# A nanobody against an actinomycete excisionase

The target was an excisionase from Actinomycetes, possibly a single domain of the protein.

Target sequence: MAHALPPLATAAEVSAYLRTPLETLKYWRARRRGPAWVKVGAAVRYRREDVEQYLAANTQQPRSPQQSRRRNRAA

The site combined helical residues, including Leu18, Tyr27, Trp28, Tyr54, Leu55 and Asn58, with loops carrying Arg19, Arg33 and the stretch from Thr59 to Gln66. The binder was a nanobody, numbered sequentially along its chain rather than by an antibody scheme.

Starting nanobody: QVQLQESGGGLVQAGGSLRLSCAASGSTSSIIGMGWYRQAPGKEREFVATIINGYLTVYADSVKGRFTISRDNAKNTVYLQMNSLKPEDTAVYYCAVLELDLRPARLRVSYWGQGTQVTVSS

In silico complex, binder last:
Amino acid sequence: MAHALPPLATAAEVSAYLRTPLETLKYWRARRRGPAWVKVGAAVRYRREDVEQYLAANTQQPRSPQQSRRRNRAA
Amino acid sequence: QVQLQESGGGLVQAGGSLRLSCAASGSTSSIIGMGWYRQAPGKEREFVATIINGYLTVYADSVKGRFTISRDNAKNTVYLQMNSLKPEDTAVYYCAVLELDLRPARLRVSYWGQGTQVTVSS
Repeated sequence: MAHALPPLATAAEVSAYLRTPLETLKYWRARRRGPAWVKVGAAVRYRREDVEQYLAANTQQPRSPQQSRRRNRAA
Repeated sequence: QVQLQESGGGLVQAGGSLRLSCAASGSTSSIIGMGWYRQAPGKEREFVATIINGYLTVYADSVKGRFTISRDNAKNTVYLQMNSLKPEDTAVYYCAVLELDLRPARLRVSYWGQGTQVTVSS
């Protein structure tokens, strides 16, 4: 099943973890969106706690319910 | 399409315990997390707990230490163990499926369950 990220994760590891393409992560980095990241030499790395904080911050703000419609989109 | 089936609600005395379950079925490959939200009469729906990728748990401050969210690793089924229940916990509890939105880059509830009533009497 799901696996915890290593303490200092590669972009490929974060891509699998978030189910998000590498190119999307690259786009987010360029636009200062998504999880925080750092450079280690020339390599991009993500701290586990920063990825986890990104996810936690985005789960604590529920949407207002809409009683007769699906608000978010089709599955 | 994702279908959510909640169970485990009911009436319980203050100080008691209940365990909620929610099974997700259908097209589940994009699910990154599952969780619980609740809505008391006359109030807005509020976050209770979520479990992301089967291990990362997040709790509302009001339930921390009393509620435990967990997931069956072999299934898309999530549980909420609710201990030390208080009358203030009375609400309809909704199972939620979380997916990552690409635009914007954020988590979003993509499916809601129908809800299960939890009533805690004093």

All structures and outcomes described here were computed, and none was measured.

## The CDR3 loop and CDR2

The first mutant, N53I+L102P+L107Y, changed one CDR2 residue and two in CDR3. The starting design had no reliable placement on the target, so the old residues had no assignable contacts. By the model, the mutant was less likely to bind. It found no convincing placement either, leaving no contacts to explain the decline.

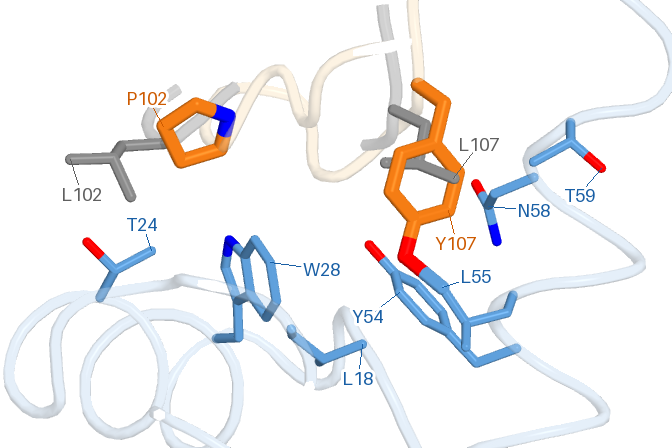
L107Y and L102P near target Trp28, Tyr54 and Asn58, with old side chains gray, new ones orange and target residues blue. Each close-up shows one of several predicted models, with close polar atoms joined by dashes; the text counts only contacts that most of the models share.

R103D+P104S+L107G, also made from the starting design, replaced three CDR3 residues. The model judged it far more likely to bind, and it became the running best. A defined complex appeared: Asp103 lay against target Tyr27 and hydrogen-bonded to it, Ser104 grazed target Arg33, and Gly107 made a backbone-to-backbone hydrogen bond with target Asn58. Glycine may have let the main chain approach closely, and aspartate plausibly suited the nearby arginine, but the credit belonged to the three substitutions together.

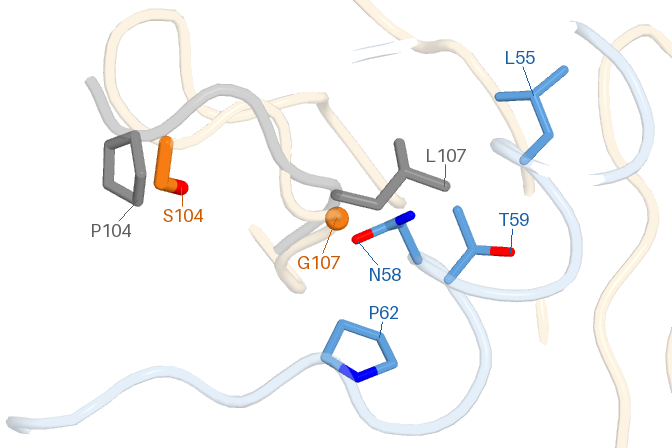
L107G and P104S with target Leu55, Asn58, Thr59 and Pro62.

## Around target Leu55 and Gln60

I52S altered a CDR2 isoleucine that rested on target Leu55 and Thr59. Binding became far less likely in the model. Serine still reached Leu55 but not Thr59, which binder Thr50 picked up instead. Binder Asn53 lost its hydrogen bond to the backbone of target Tyr17, and binder Ala105 its packing on target Tyr54. A small polar side chain was probably a poor replacement for a branched hydrocarbon on this surface.

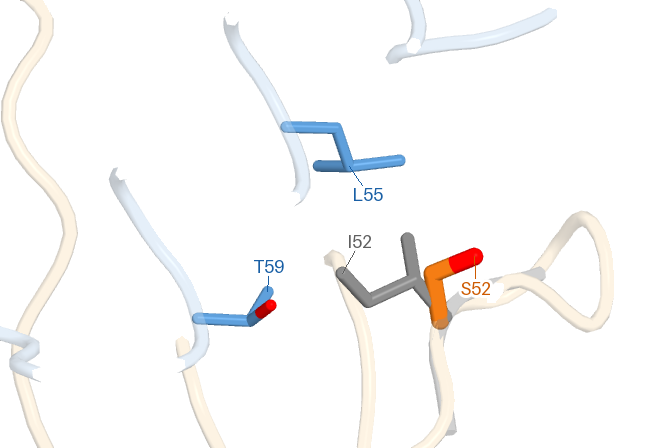
I52S beside target Leu55 and Thr59.

In L56A+L102I+D103E, binder Leu56 had packed against target Glu52 and Leu55, Leu102 against target Thr24, and Asp103 against target Tyr27. This mutant was predicted to be much less likely to bind. The nanobody shifted, and Ala56 only brushed Glu52. Ile102 kept a backbone hydrogen bond to target Trp28 and Glu103 the bond to Tyr27, but both lost their packing, and binder Ile32 left target Leu18. The scattered loss of close fit was a likely cause, though no single substitution could be blamed.

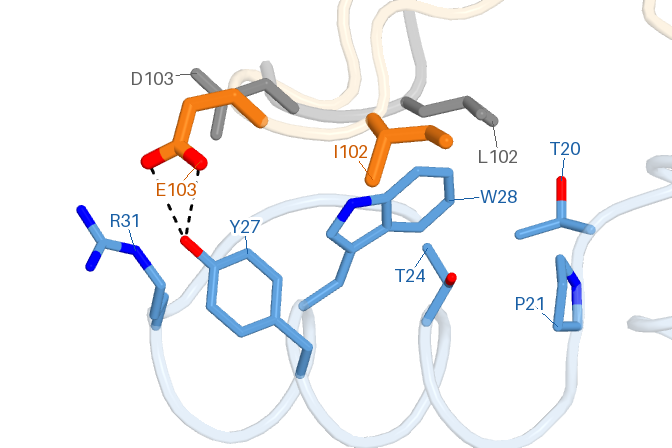
L102I and D103E with target Thr24, Tyr27 and Trp28.

V58A trimmed a CDR2 valine that touched target Ala56 and Gln60. By the model it was more likely to bind, and the alanine was carried forward in the new running best. Ala58 retained only Gln60, and the nanobody resettled: its Tyr55 hydrogen-bonded to target Tyr17, its Leu56 traded target Glu52 for Ala56, and its Phe47 left Gln60. The smaller side chain may have made room for a better overall seating.

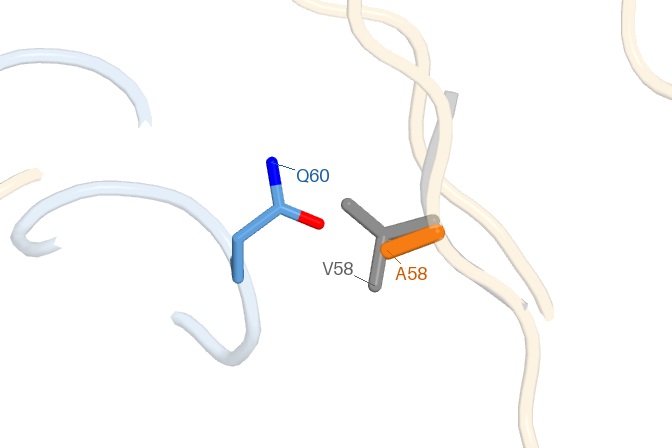
V58A beside target Gln60, with the old binder laid onto the new pose.

A58I+S104E enlarged both that alanine, which lay on target Gln60, and the serine skimming target Arg33. The predicted chance of binding fell sharply. Ile58 reached target Ala56 as well as Gln60, while Glu104 formed no salt bridge with Arg33. The nanobody moved, gaining some contacts but separating its Ile52, Leu56 and Ala105 from target Thr59, Ala56 and Tyr54, respectively. Added bulk at either position could have been responsible.

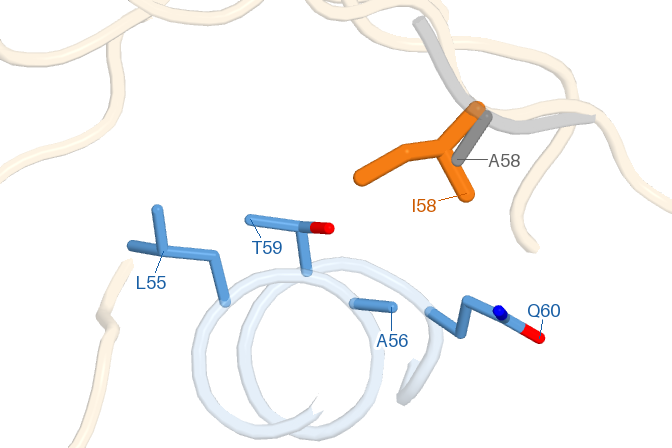
A58I with target Leu55, Ala56, Thr59 and Gln60, the old binder laid onto the new pose.

I32Y+A58L+S104F changed the same two positions along with CDR1 Ile32, which packed on target Leu18 and Leu55. The model rated it far less likely to bind and could no longer place it reliably. All three side chains had grown, so crowding was a reasonable guess.

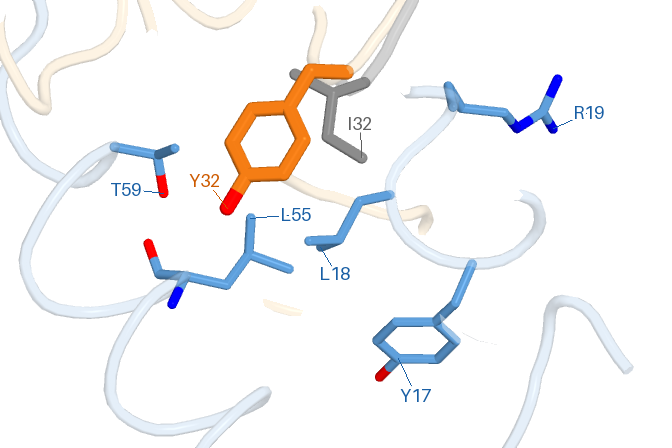
I32Y near target Leu18 and Leu55, with the mutant laid onto the earlier design's pose.

## The target's loop arginines

S104Q changed only the CDR3 serine at the edge of target Arg33. The mutant came out much less likely to bind in the model. Glutamine made the same glancing contact, while binder Asn53 gained packing on target Tyr17 and binder Leu56 lost target Ala56. These modest changes did not explain so large a drop. Serine may have favored the loop's shape, and the result suggested that position 104 had contributed to the two preceding declines.

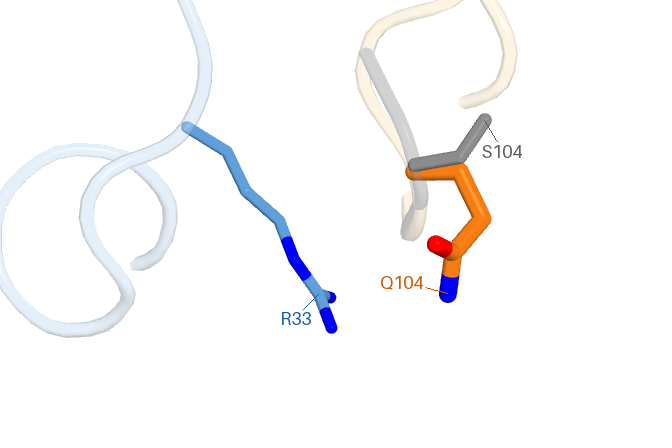
S104Q beside target Arg33.

R106K replaced a CDR3 arginine that sat close to the like charge of target Arg63. By the model, it was about as likely to bind as the running best, and Arg106 stayed. The lysine was no longer near Arg63 and lightly touched target Asn58, so the apparent repulsion had probably cost little.

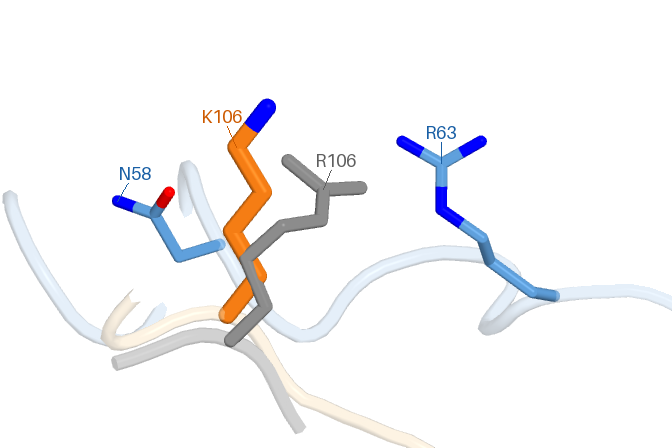
R106K with target Asn58 and Arg63.

S29E+R106S removed that positive charge altogether and changed a CDR1 serine that just reached target Arg19. The model found this mutant less likely to bind. Glu29 hydrogen-bonded to Arg19 through backbone, without a salt bridge, Ser106 grazed target Asn58, and binder Leu56 lost target Ala56. Charges that looked complementary on paper brought no benefit, and the contacts did not reveal which substitution hurt.

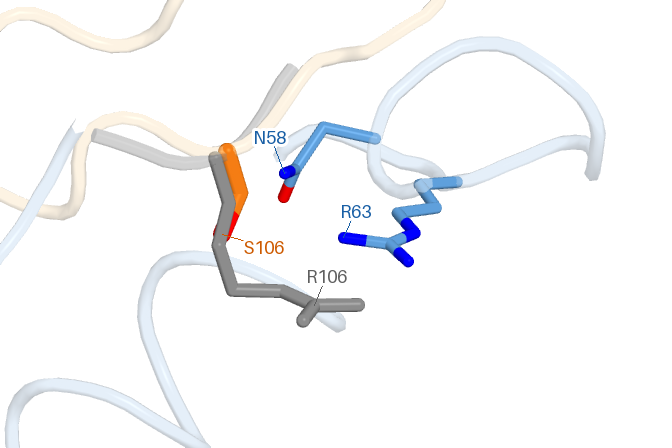
R106S with target Asn58 and Arg63.

S30R+Y55K replaced a CDR1 serine in slight contact with target Arg19 and the CDR2 tyrosine bonded to target Tyr17. Binding became more likely in the model, and this mutant took over as the running best. Arg30 hydrogen-bonded to the backbone of Arg19, whereas Lys55 merely brushed target Tyr17 and Glu52. Binder Leu100 took up packing on target Leu55 as binder Leu56 gave it up, and binder Ala58 left target Gln60. Arginine's long reach may have helped, but neither substitution was tested alone.

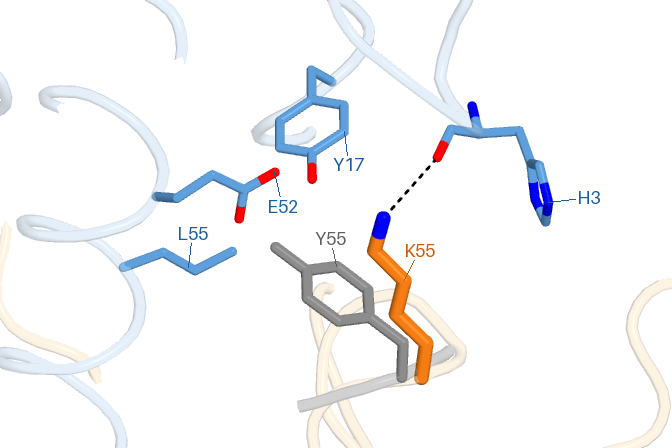
Y55K with target Tyr17, Glu52 and Leu55.

## The surface from target Tyr27 to Pro62

S29G+L98Y changed the serine bordering target Arg19 and a CDR3 leucine resting on target Pro62. It was far less likely to bind, by the model, and no dependable complex emerged. The tyrosine may have been too large against the proline, or the glycine may have loosened CDR1.

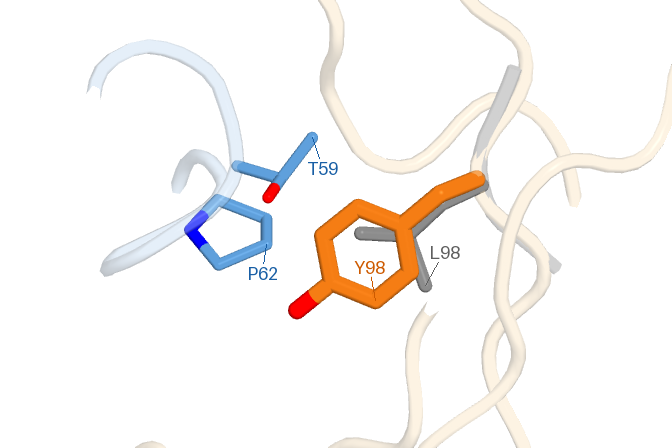
L98Y near target Thr59 and Pro62, with the mutant laid onto the earlier design's pose.

L102Y+S104W put aromatic rings in place of the leucine on target Thr24 and the serine near target Arg33. Predicted binding became much less likely, and the defined interface disappeared. This fitted the poor showing of the other large residues at binder position 104, although Tyr102 could also have contributed.

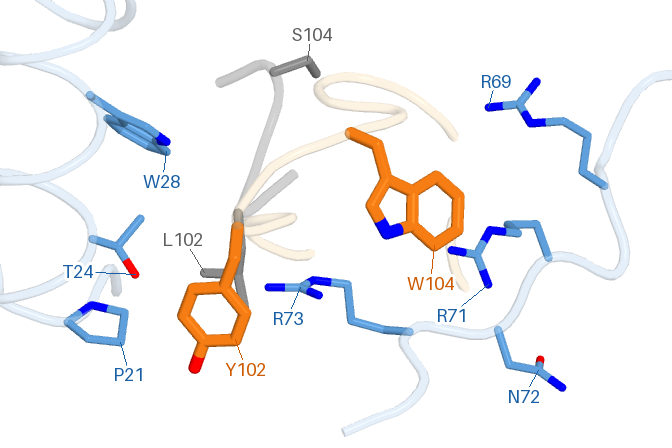
L102Y and S104W near target Thr24 and Trp28, with the mutant laid onto the earlier design's pose.

I32V+A105P+G107L altered three contact residues. Binder Ile32 covered target Leu18 and Leu55, Gly107 paired with the backbone of target Asn58, and Ala105 nestled among target Trp28, Arg33 and Tyr54, its backbone hydrogen-bonded to the tyrosine. The model made this mutant far less likely to bind and gave it no trustworthy position. Proline lacks an amide hydrogen and restricts the main chain, while leucine restored the starting bulk at 107. Either could have upset CDR3, and valine may also have thinned the CDR1 packing.

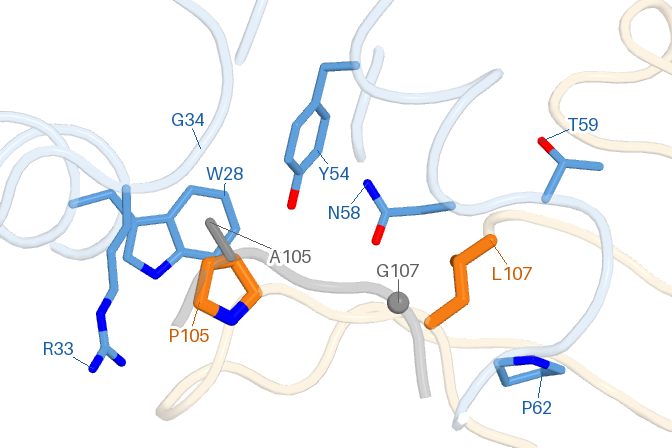
A105P and G107L with target Trp28, Arg33, Tyr54 and Asn58.

I52N+A105L changed the same alanine and the isoleucine lying on target Leu55 and Thr59. The modelled likelihood of binding dropped steeply, with no reliable complex. Asparagine repeated the polar substitution that had fared badly with serine at 52, and leucine may have overfilled the alanine's niche.

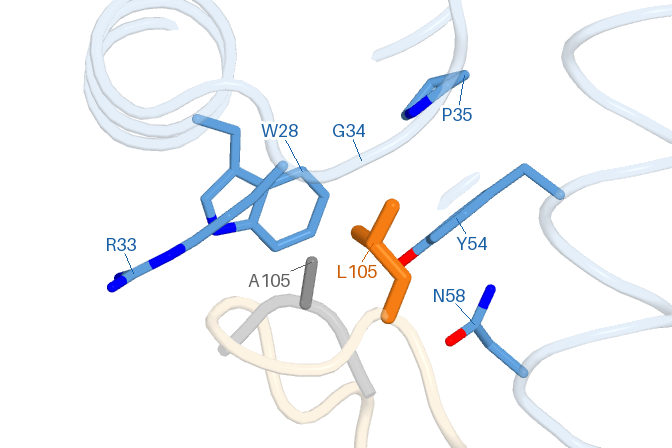
A105L among target Trp28, Arg33 and Tyr54, with the mutant laid onto the earlier design's pose.

D103P replaced the aspartate that packed on and hydrogen-bonded to target Tyr27. In the running best, it also made a salt bridge and a backbone hydrogen bond with target Arg33. The mutant was less likely to bind, according to the model. Proline kept only the backbone bond, suggesting that the aspartate's side-chain contacts had been useful.

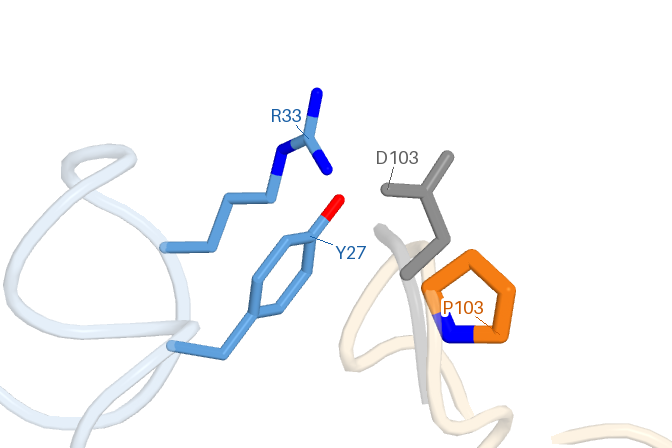
D103P with target Tyr27 and Arg33.

## The whole interface

The best design overall carried S30R+Y55K+V58A+R103D+P104S+L107G. By the model, it was far more likely to bind than the starting nanobody, and its interface was confidently predicted.

Final nanobody: QVQLQESGGGLVQAGGSLRLSCAASGSTSRIIGMGWYRQAPGKEREFVATIINGKLTAYADSVKGRFTISRDNAKNTVYLQMNSLKPEDTAVYYCAVLELDLDSARGRVSYWGQGTQVTVSS

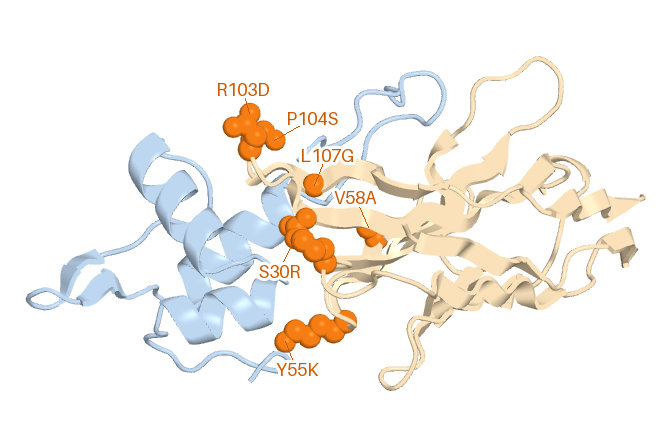
The final complex, with the target pale blue, the binder pale orange and side chains that differ from the start shown as orange spheres.

The predictions favored aliphatic side chains over the target's hydrophobic surface: binder Ile32, Ile52 and Leu100 around target Leu55, Leu102 on target Thr24, and Leu98 on target Pro62. Framework residues extended the interface, with binder Tyr37 bonded to the backbone of Pro62 and Trp112 against target Pro65.

In CDR3, the model preferred a short acid followed by small residues: Asp103 for target Tyr27 and Arg33, serine at 104, Ala105 between target Trp28 and Tyr54, and Gly107 against the backbone of target Asn58. Elsewhere on the binder, it favored alanine over valine at 58, and Arg30 with Lys55 as a pair. Position 106 accepted either arginine or lysine.

The clearest things to avoid, on these predictions, were a small polar residue at binder position 52, a long side chain at 104 and loss of the aspartate at 103. Extra bulk at 32, 58, 98, 102, 105 or 107 also looked unfavorable, though it was tested only alongside other substitutions.